# Designing a nanobody against a bacterial DM13 domain-containing protein

The most distinctive residue at this site is a lysine, which sits on a helix next to a phenylalanine and has loops nearby. It belongs to our target, a bacterial DM13 domain-containing protein, and our binder was a nanobody of 122 residues. Every structure and binding outcome here was predicted by computer, and none was measured in an assay.

The target sequence: MKFKFLAVLGIAAVLSVSYAKEATSKQVSTQIQHTTASTTVAQATQGTATDSGTFKAGEHPTQGTVSVVTDKGKRYLEFDQSFKTDNGPDLYVILHRSDAPPISGIKKKDYVSIARLQKTSGVQRYALPDNVNLADFRSVAVWCRKFNATFGYAPLGK

The starting nanobody: QVQLVESGGGVVQAGGSLRLSCAASGSTISNYIAAWYRQAPGNVRRLVAAISTSGSIINYEDSVRGRFTISRDNAENTVSLQMNSLKPEDTAIYYCNVERVGKSIDDNYYSWGQGTQVTVSS

Modelled complex:
């Protein structure tokens, strides 16, 4: 059992392994991710999308898109398959009056709560109350009510 | 399973102070987010203050900011709420809450105490 690390120049063998592992891992991940994304077709959306936004990080990494869709006369916020955020306590989906809500300390006058967050990733849909005027709001956010912390947000429009 | 027992409630005149304590048993709460809620007569239960597992992140409801202080002692398995400059509108049943965030929303786990009455007379 003895010891192959005879200080020899350990030359090529050790260094080769290190290089190959890191490079191979990144290339494979990128290629697979790209190919899979190309073939995805959204079947859940039958209505007309009117406004949309891309999620940006607040206090937490947050990605994906949200669209306002109308389906059989009802309005929804719909998160796409690429949606992802961190788990946390007391998470809500809200509409906010600014393009970028404060990272902390959202005021009651500046938002309306839509629903508790159902999942931290993937497609999900949230009914908008009929009395909500979307013109009054400039972003969608995932918000931790317990700590008043914006996990991530998506400016609507544009 | 975590069991929570609040103490320190009572009757106090406006401007006075009280200190609430929440003793946890059944498991350590060092990995739990802790909070105090209150429920006034005829109203829904509302957050008063929350404190992260380490104590480094704290949130207060606007009406209590600067008057109330949440703290935790993980070695004693307790959460406390120091309430100063009390007002009649602070009258409520105060509830201790702990929450552990899981890997997904469905894995979040929480527990409530039975509450302690605080009454502030003018």

Numbering is sequential along each chain, rather than following an antibody scheme. The lysine is the target's Lys146. In the starting model, the binder's Tyr37, Leu47 and Ala50 lay against it, Asn97 hydrogen-bonded to it, and Glu99 formed a salt bridge with it. The neighbouring Phe147 was covered by the binder's Ile33 and its CDR2 loop. The long CDR3 loop ran across the target's Asn87, Gly88 and Pro89 and reached the loop from Leu117 to Thr120. Each trial was built on the current lead, the best design up to that point, and compared with it.

Trial 1. With aspartate in place of Ser104 and proline in place of Ile105, both in CDR3, the nanobody was predicted to bind better. The pose shifted. Asp104 kept serine's backbone hydrogen bond to the target's Asn87 and added bonds to the backbone and side chain of Thr120. Isoleucine had rested on the target's Leu117, Lys119 and Thr120, whereas proline settled against Asn87, Leu117, Gln118 and Lys119. A carboxylate is a good acceptor for backbone amides and hydroxyls, and proline restricts a loop's motion, so either swap could have helped. This design became the current lead.

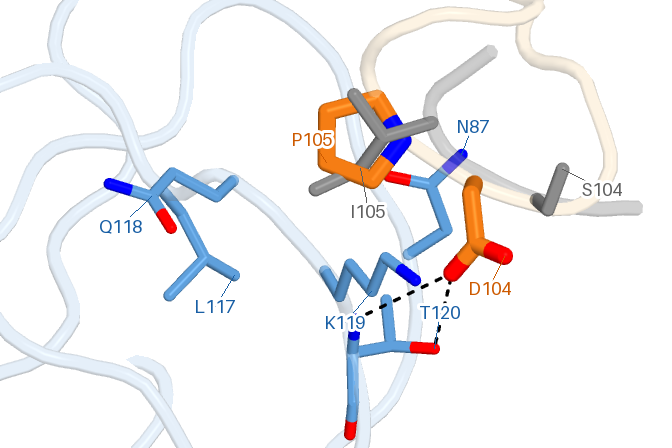
Pro105 and Asp104 near the target's Asn87 and Leu117 to Thr120, with the old binder laid onto the new pose, old side chains in gray, new ones in orange and target residues in blue. Only one of the repeated predictions is pictured each time, with dashes for its possible hydrogen bonds; the description keeps to bonds found in a majority of the models.

Trial 2. Glutamine in place of Val101 and aspartate in place of Pro105 gave a design expected to be a much weaker binder. Valine had covered the target's Asn87 to Pro89, and proline had fitted against Asn87 and Leu117 to Lys119. No reliable pose emerged, so there were no new contacts to interpret. Making two compact, nonpolar side chains polar may have undermined the loop's fit. The current lead stayed.

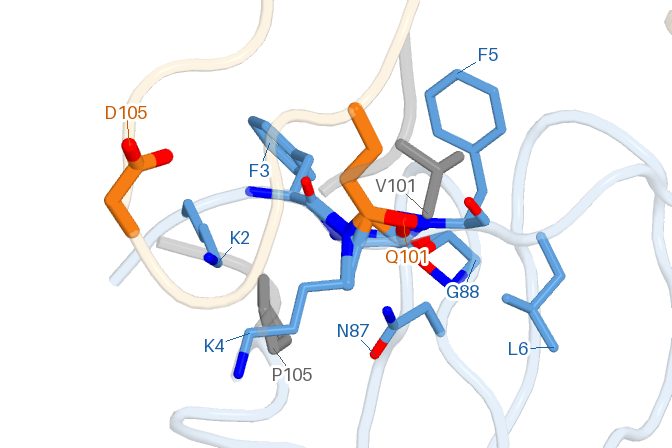
Glutamine at 101 and aspartate at 105, drawn with the target's Lys2 to Leu6, Asn87 and Gly88.

Trial 3. Alanine in place of Thr53, in CDR2, together with serine in place of Asp104, was predicted to be deleterious. Neither residue at 53 touched the target consistently. Serine kept the backbone bond to the target's Asn87 but lost aspartate's bonds to Thr120, and the pose moved. That loss was the likelier cause, although an indirect effect from position 53 could not be excluded. Neither swap was kept.

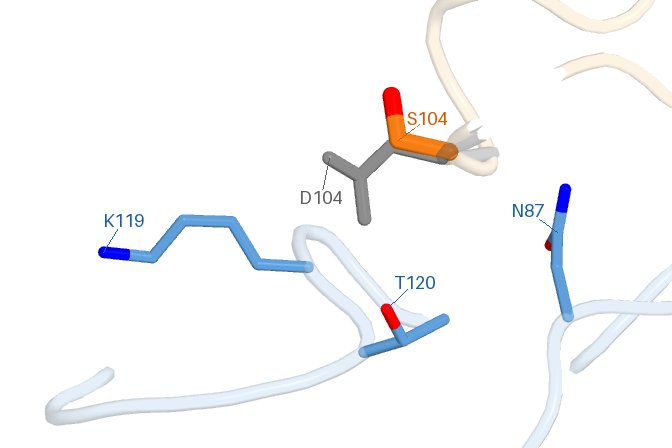
Serine in place of Asp104, beside the target's Asn87, Lys119 and Thr120.

Trial 4. Alanine in place of Pro105 and tyrosine in place of Asp106 were, as a pair, predicted to be neutral. Alanine retained only Leu117 among proline's packing partners on the target, but its backbone bonded to Asn87. Aspartate had only grazed the target's Gln118, while tyrosine leaned on Lys119. In the shifted pose, the binder's Asp104 gained contact with Thr120 and its Ala35 left Lys146. Gains and losses may have cancelled, and the current lead was unchanged.

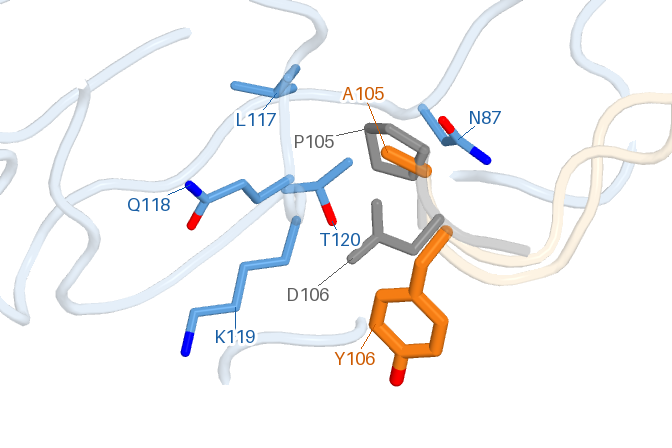
Alanine at 105 and tyrosine at 106 near the target's Asn87 and Leu117 to Thr120, with the old binder overlaid on the new pose.

Trial 5. Three swaps came together: valine in place of Ile33 in CDR1, arginine in place of Ile57 in CDR2, and glutamate in place of Asp106 in CDR3. The result was expected to be a stronger binder. Valine preserved the packing on the target's Pro89 and Phe147. Arginine still lay on Phe147, as its long aliphatic stem allows, and added a salt bridge to the target's Glu59. Glutamate, one carbon longer than aspartate, packed against Gln118 and Lys119, paired with the lysine's charge, and made a backbone-to-backbone bond with Gln118. The new charge pairs were a plausible explanation, though no swap was tested alone. All three entered the current lead.

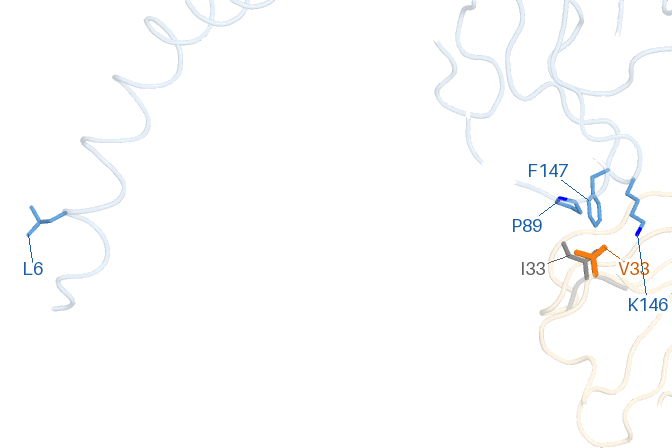
Valine in place of Ile33, with the target's Leu6, Pro89, Lys146 and Phe147.

Trial 6. A design with valine in place of Glu99, threonine in place of Pro105 and glutamine in place of Asn108 was predicted to bind far worse. Glutamate's salt bridge to the target's Lys146 gave way to a glancing touch. Asparagine's hydrogen bonds to Asn87 and the Gly88 backbone also vanished, and the longer glutamine merely brushed the surface. Threonine still packed on Leu117 to Lys119, bonded to the Gln118 backbone and reached Phe5, but the pose shifted and the binder's Val33 and Tyr37 came off Pro89 and Lys146. Both parts of the site seemed to have loosened, and the design was dropped.

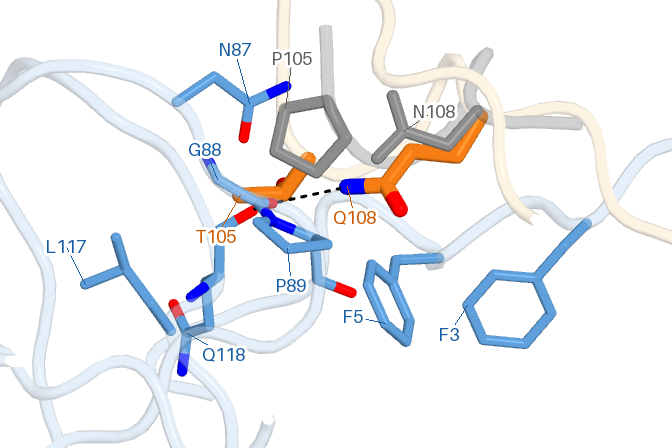
Threonine at 105 and glutamine at 108 among the target's Phe3, Phe5, Asn87 to Pro89, Leu117 and Gln118, with the old binder overlaid on the new pose.

Trial 7. Lysine in place of Ser52, in CDR2, and lysine in place of Asn97, at the base of CDR3, made for a weaker predicted binder. Position 52 touched the target's Phe147 either way. At 97, a hydrogen bond to the target's Lys146 became a close approach of two positive charges, and the binder's Tyr37 lost its contact with that lysine. Repulsion was the natural suspect. The current lead held.

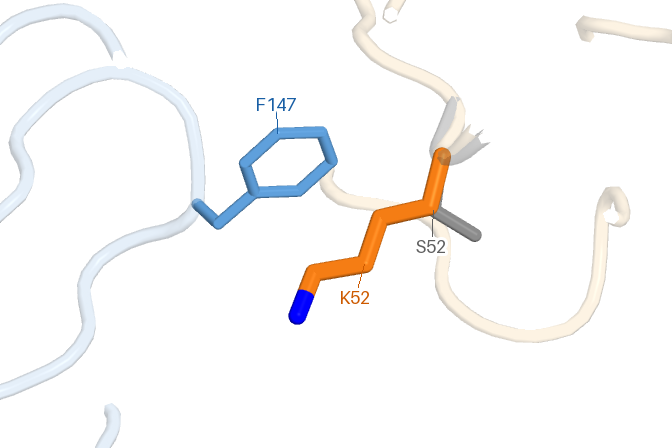
Lysine in place of Ser52 beside the target's Phe147, with the old binder overlaid on the new pose.

Trial 8. Serine in place of Asp104, glutamate in place of Asn108 and isoleucine in place of Tyr110 were together predicted to be strongly deleterious. Serine gave up the bonds to the target's Thr120, and isoleucine lost tyrosine's hydrogen bond to Arg116. Glutamate formed a salt bridge with that arginine but abandoned Asn87 and Gly88, while the binder's Pro105 lifted off Asn87 and Leu117. A new charge pair apparently could not make up for a poorly seated loop. None of these swaps went forward.

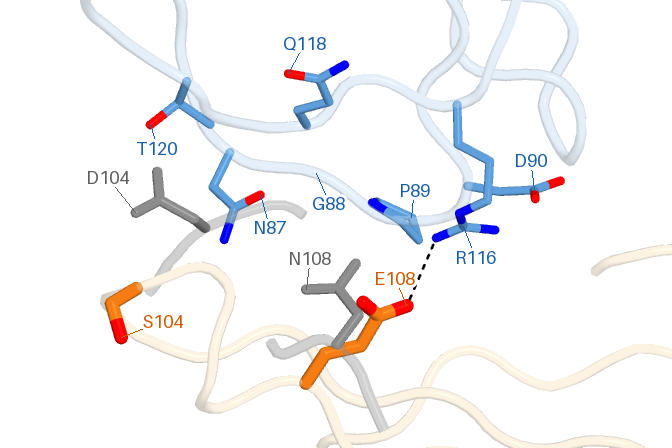
Glutamate at 108 and serine at 104, with the target's Asn87 to Asp90, Arg116, Gln118 and Thr120.

Trial 9. With tyrosine in place of Gly102, histidine in place of Glu106 and glutamine in place of Asn108, the nanobody was expected to be a far weaker binder. Glycine's backbone bond to the target's Asn87 disappeared, as did glutamate's salt bridge to Lys119 and asparagine's bonds to Asn87 and Gly88. The replacements only skimmed the target, and the binder's Asp104 let go of Thr120. Glycine permits backbone shapes that tyrosine resists, so the turn may have been distorted, but the three effects could not be separated. The current lead remained.

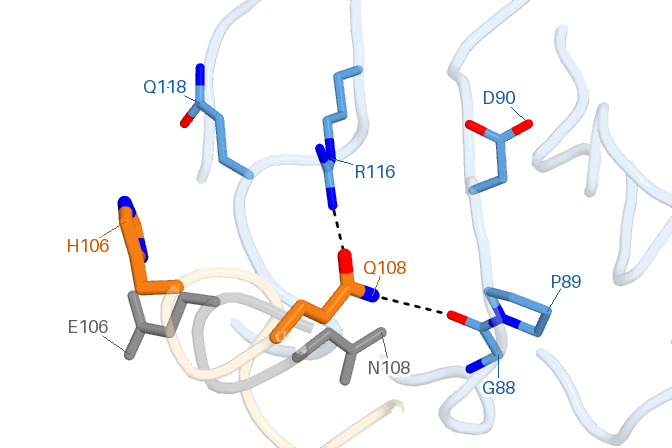
Glutamine at 108 and histidine at 106 near the target's Gly88 to Asp90, Arg116 and Gln118, with the old binder overlaid on the new pose.

Trial 10. Histidine in place of Lys103, tyrosine in place of Pro105 and leucine in place of Asn108 left the design predicted to bind much worse. Position 103 had hardly touched the target to begin with. Tyrosine reached the target's Leu91 and bonded to its backbone, but left Asn87, Gln118 and Lys119. Leucine, unable to make asparagine's side-chain hydrogen bonds, found no lasting partner. The pose changed, and the binder's Val101 slid off Asn87 and Gly88. Extra bulk and lost polarity probably displaced the loop, and the design was set aside.

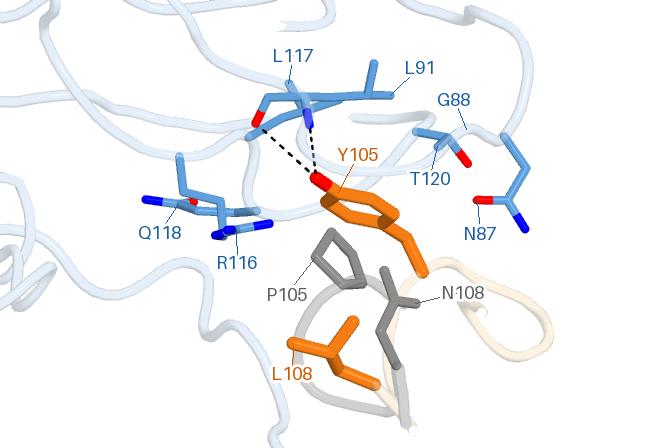
Tyrosine at 105 and leucine at 108, with the target's Asn87, Gly88, Leu91, Arg116 to Gln118 and Thr120, and the old binder overlaid on the new pose.

Trial 11. Leucine in place of Asn97 and arginine in place of Tyr110 left predicted binding about the same. Leucine lost the hydrogen bond to the target's Lys146, but the binder's Tyr37 supplied one and Val33 now touched the lysine, which may have compensated. At 110, a hydrogen bond to the target's Arg116 became a meeting of like charges. The contacts did not explain why this was tolerated. The current lead was retained.

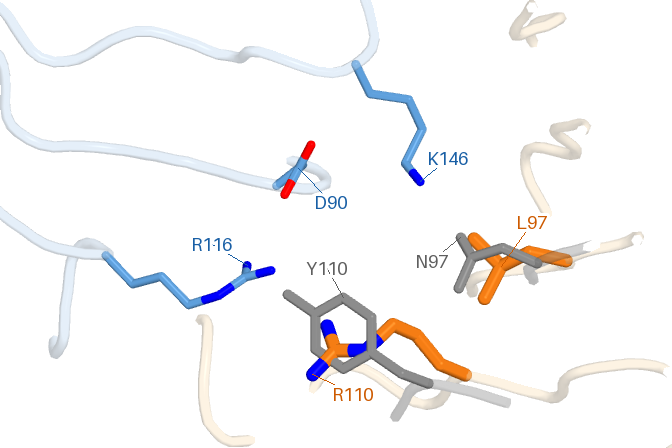
Arginine at 110 and leucine at 97, with the target's Asp90, Arg116 and Lys146.

Trial 12. Proline in place of Ile58, in CDR2, combined with glycine in place of Asn97, was predicted to bind worse. Isoleucine's faint contact with the target's Phe147 and asparagine's bond to Lys146 both went. The pose shifted, and the binder's Tyr37 lost Lys146. Since leucine had been tolerated at 97, the missing bond was unlikely to be the whole story. Glycine may have left a gap, or proline may have strained CDR2. Both swaps were discarded.

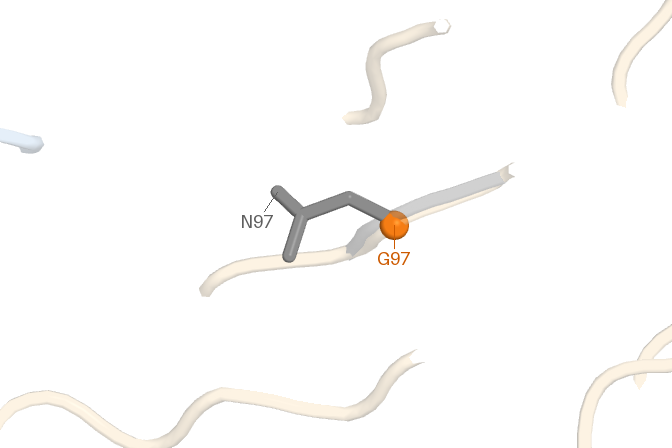
Glycine in place of Asn97, with the old binder overlaid on the new pose and no target residue close enough to draw.

Trial 13. Leucine in place of Asn59, in CDR2, and glutamate in place of Asn97 were predicted to be neutral together. Leucine gave up a hydrogen bond to the backbone of the target's Lys146, kept the packing on Lys146 and Phe147, and extended it to Asn148. Glutamate turned the hydrogen bond at 97 into a salt bridge with Lys146. Burying a charge costs hydration, which may have offset the attraction. The current lead stood.

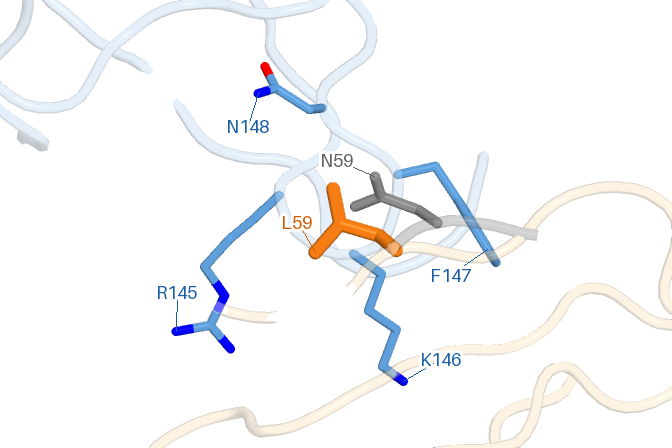
Leucine in place of the binder's Asn59, against the target's Arg145 to Asn148.

Trial 14. Threonine in place of Glu99 and threonine in place of Tyr110 were jointly predicted to be beneficial. Glutamate had paired with the target's Lys146 and bonded to the Asp90 backbone, but it also sat close to Asp90's negative charge. Threonine kept the packing on Pro89 and hydrogen-bonded to Lys146 without that conflict, which valine in trial 6 had no hydroxyl to do. Position 110 lost its bond to the target's Arg116, and the binder's Glu106 loosened from Gln118 and Lys119. Relief of repulsion was a reasonable explanation, though the swaps were not separated. This became the current lead.

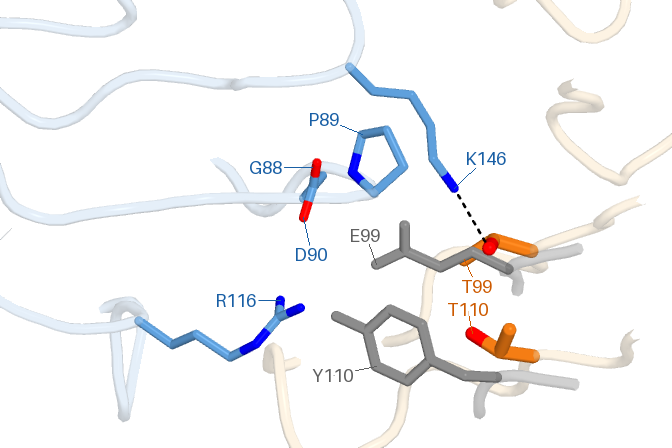
Threonines at 99 and 110, with the target's Gly88 to Asp90, Arg116 and Lys146.

Trial 15. Tyrosine in place of Val101 and asparagine in place of Pro105 produced what was expected to be a much weaker binder. Tyrosine stayed on the target's Gly88 and Pro89 but lost Asn87. Asparagine exchanged proline's broad packing for hydrogen bonds to Asn87 and the Leu117 backbone. As in trial 2, the compact nonpolar pair seemed hard to replace, and the swaps were not adopted.

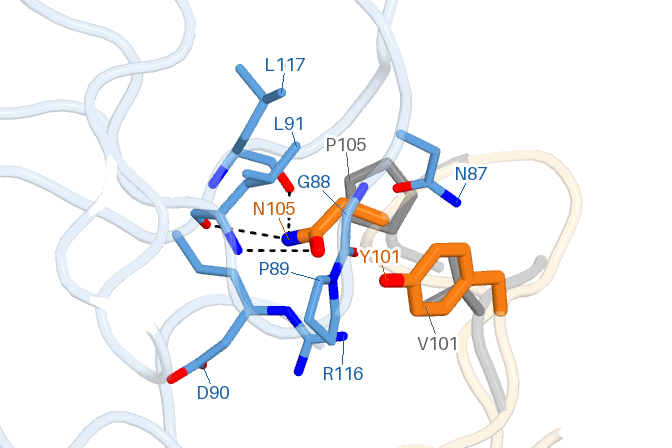
Asparagine at 105 and tyrosine at 101, with the target's Asn87 to Leu91, Arg116 and Leu117, and the old binder overlaid on the new pose.

The best design overall came from trial 14 and carried Val33, Arg57, Thr99, Asp104, Pro105, Glu106 and Thr110. It was predicted to bind far better than the starting nanobody, with a confidently modelled interface.

The final sequence: QVQLVESGGGVVQAGGSLRLSCAASGSTISNYVAAWYRQAPGNVRRLVAAISTSGSRINYEDSVRGRFTISRDNAENTVSLQMNSLKPEDTAIYYCNVTRVGKDPEDNYTSWGQGTQVTVSS

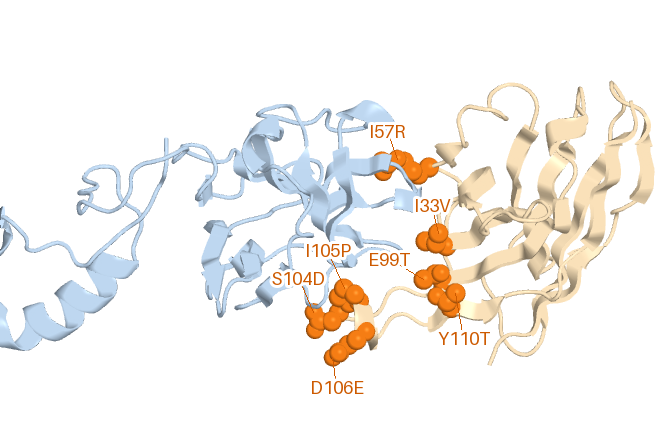
The whole final complex, with the target in pale blue, the binder in pale orange and the side chains that differ from the start as orange spheres.

So what does this target want from a binder? Bearing in mind that swaps always came in groups, the predictions favor surrounding its Lys146 with packing from the binder's Ala35, Tyr37, Leu47 and Ala50, and with neutral hydrogen-bond partners such as Asn97 and Thr99. Leucine and glutamate were also tolerated at 97. Over the target's Phe147, they favor a branched nonpolar residue at 33 and an arginine at 57 that can also reach the target's Glu59.

Along the target's Asn87 to Pro89 and Leu117 to Thr120, the predictions favor a closely fitted CDR3: compact nonpolar residues at 101 and 105, glycine at 102, aspartate at 104 for Thr120, and asparagine at 108 for Asn87 and Gly88. Every design that replaced Asn108 was predicted to bind far worse, whereas position 110 appeared forgiving. The predictions argue against a positive charge beside the target's Lys146, glycine at 97 combined with proline at 58, and bulky or polar replacements at 101 and 105, and they suggest keeping acidic side chains away from the target's Asp90.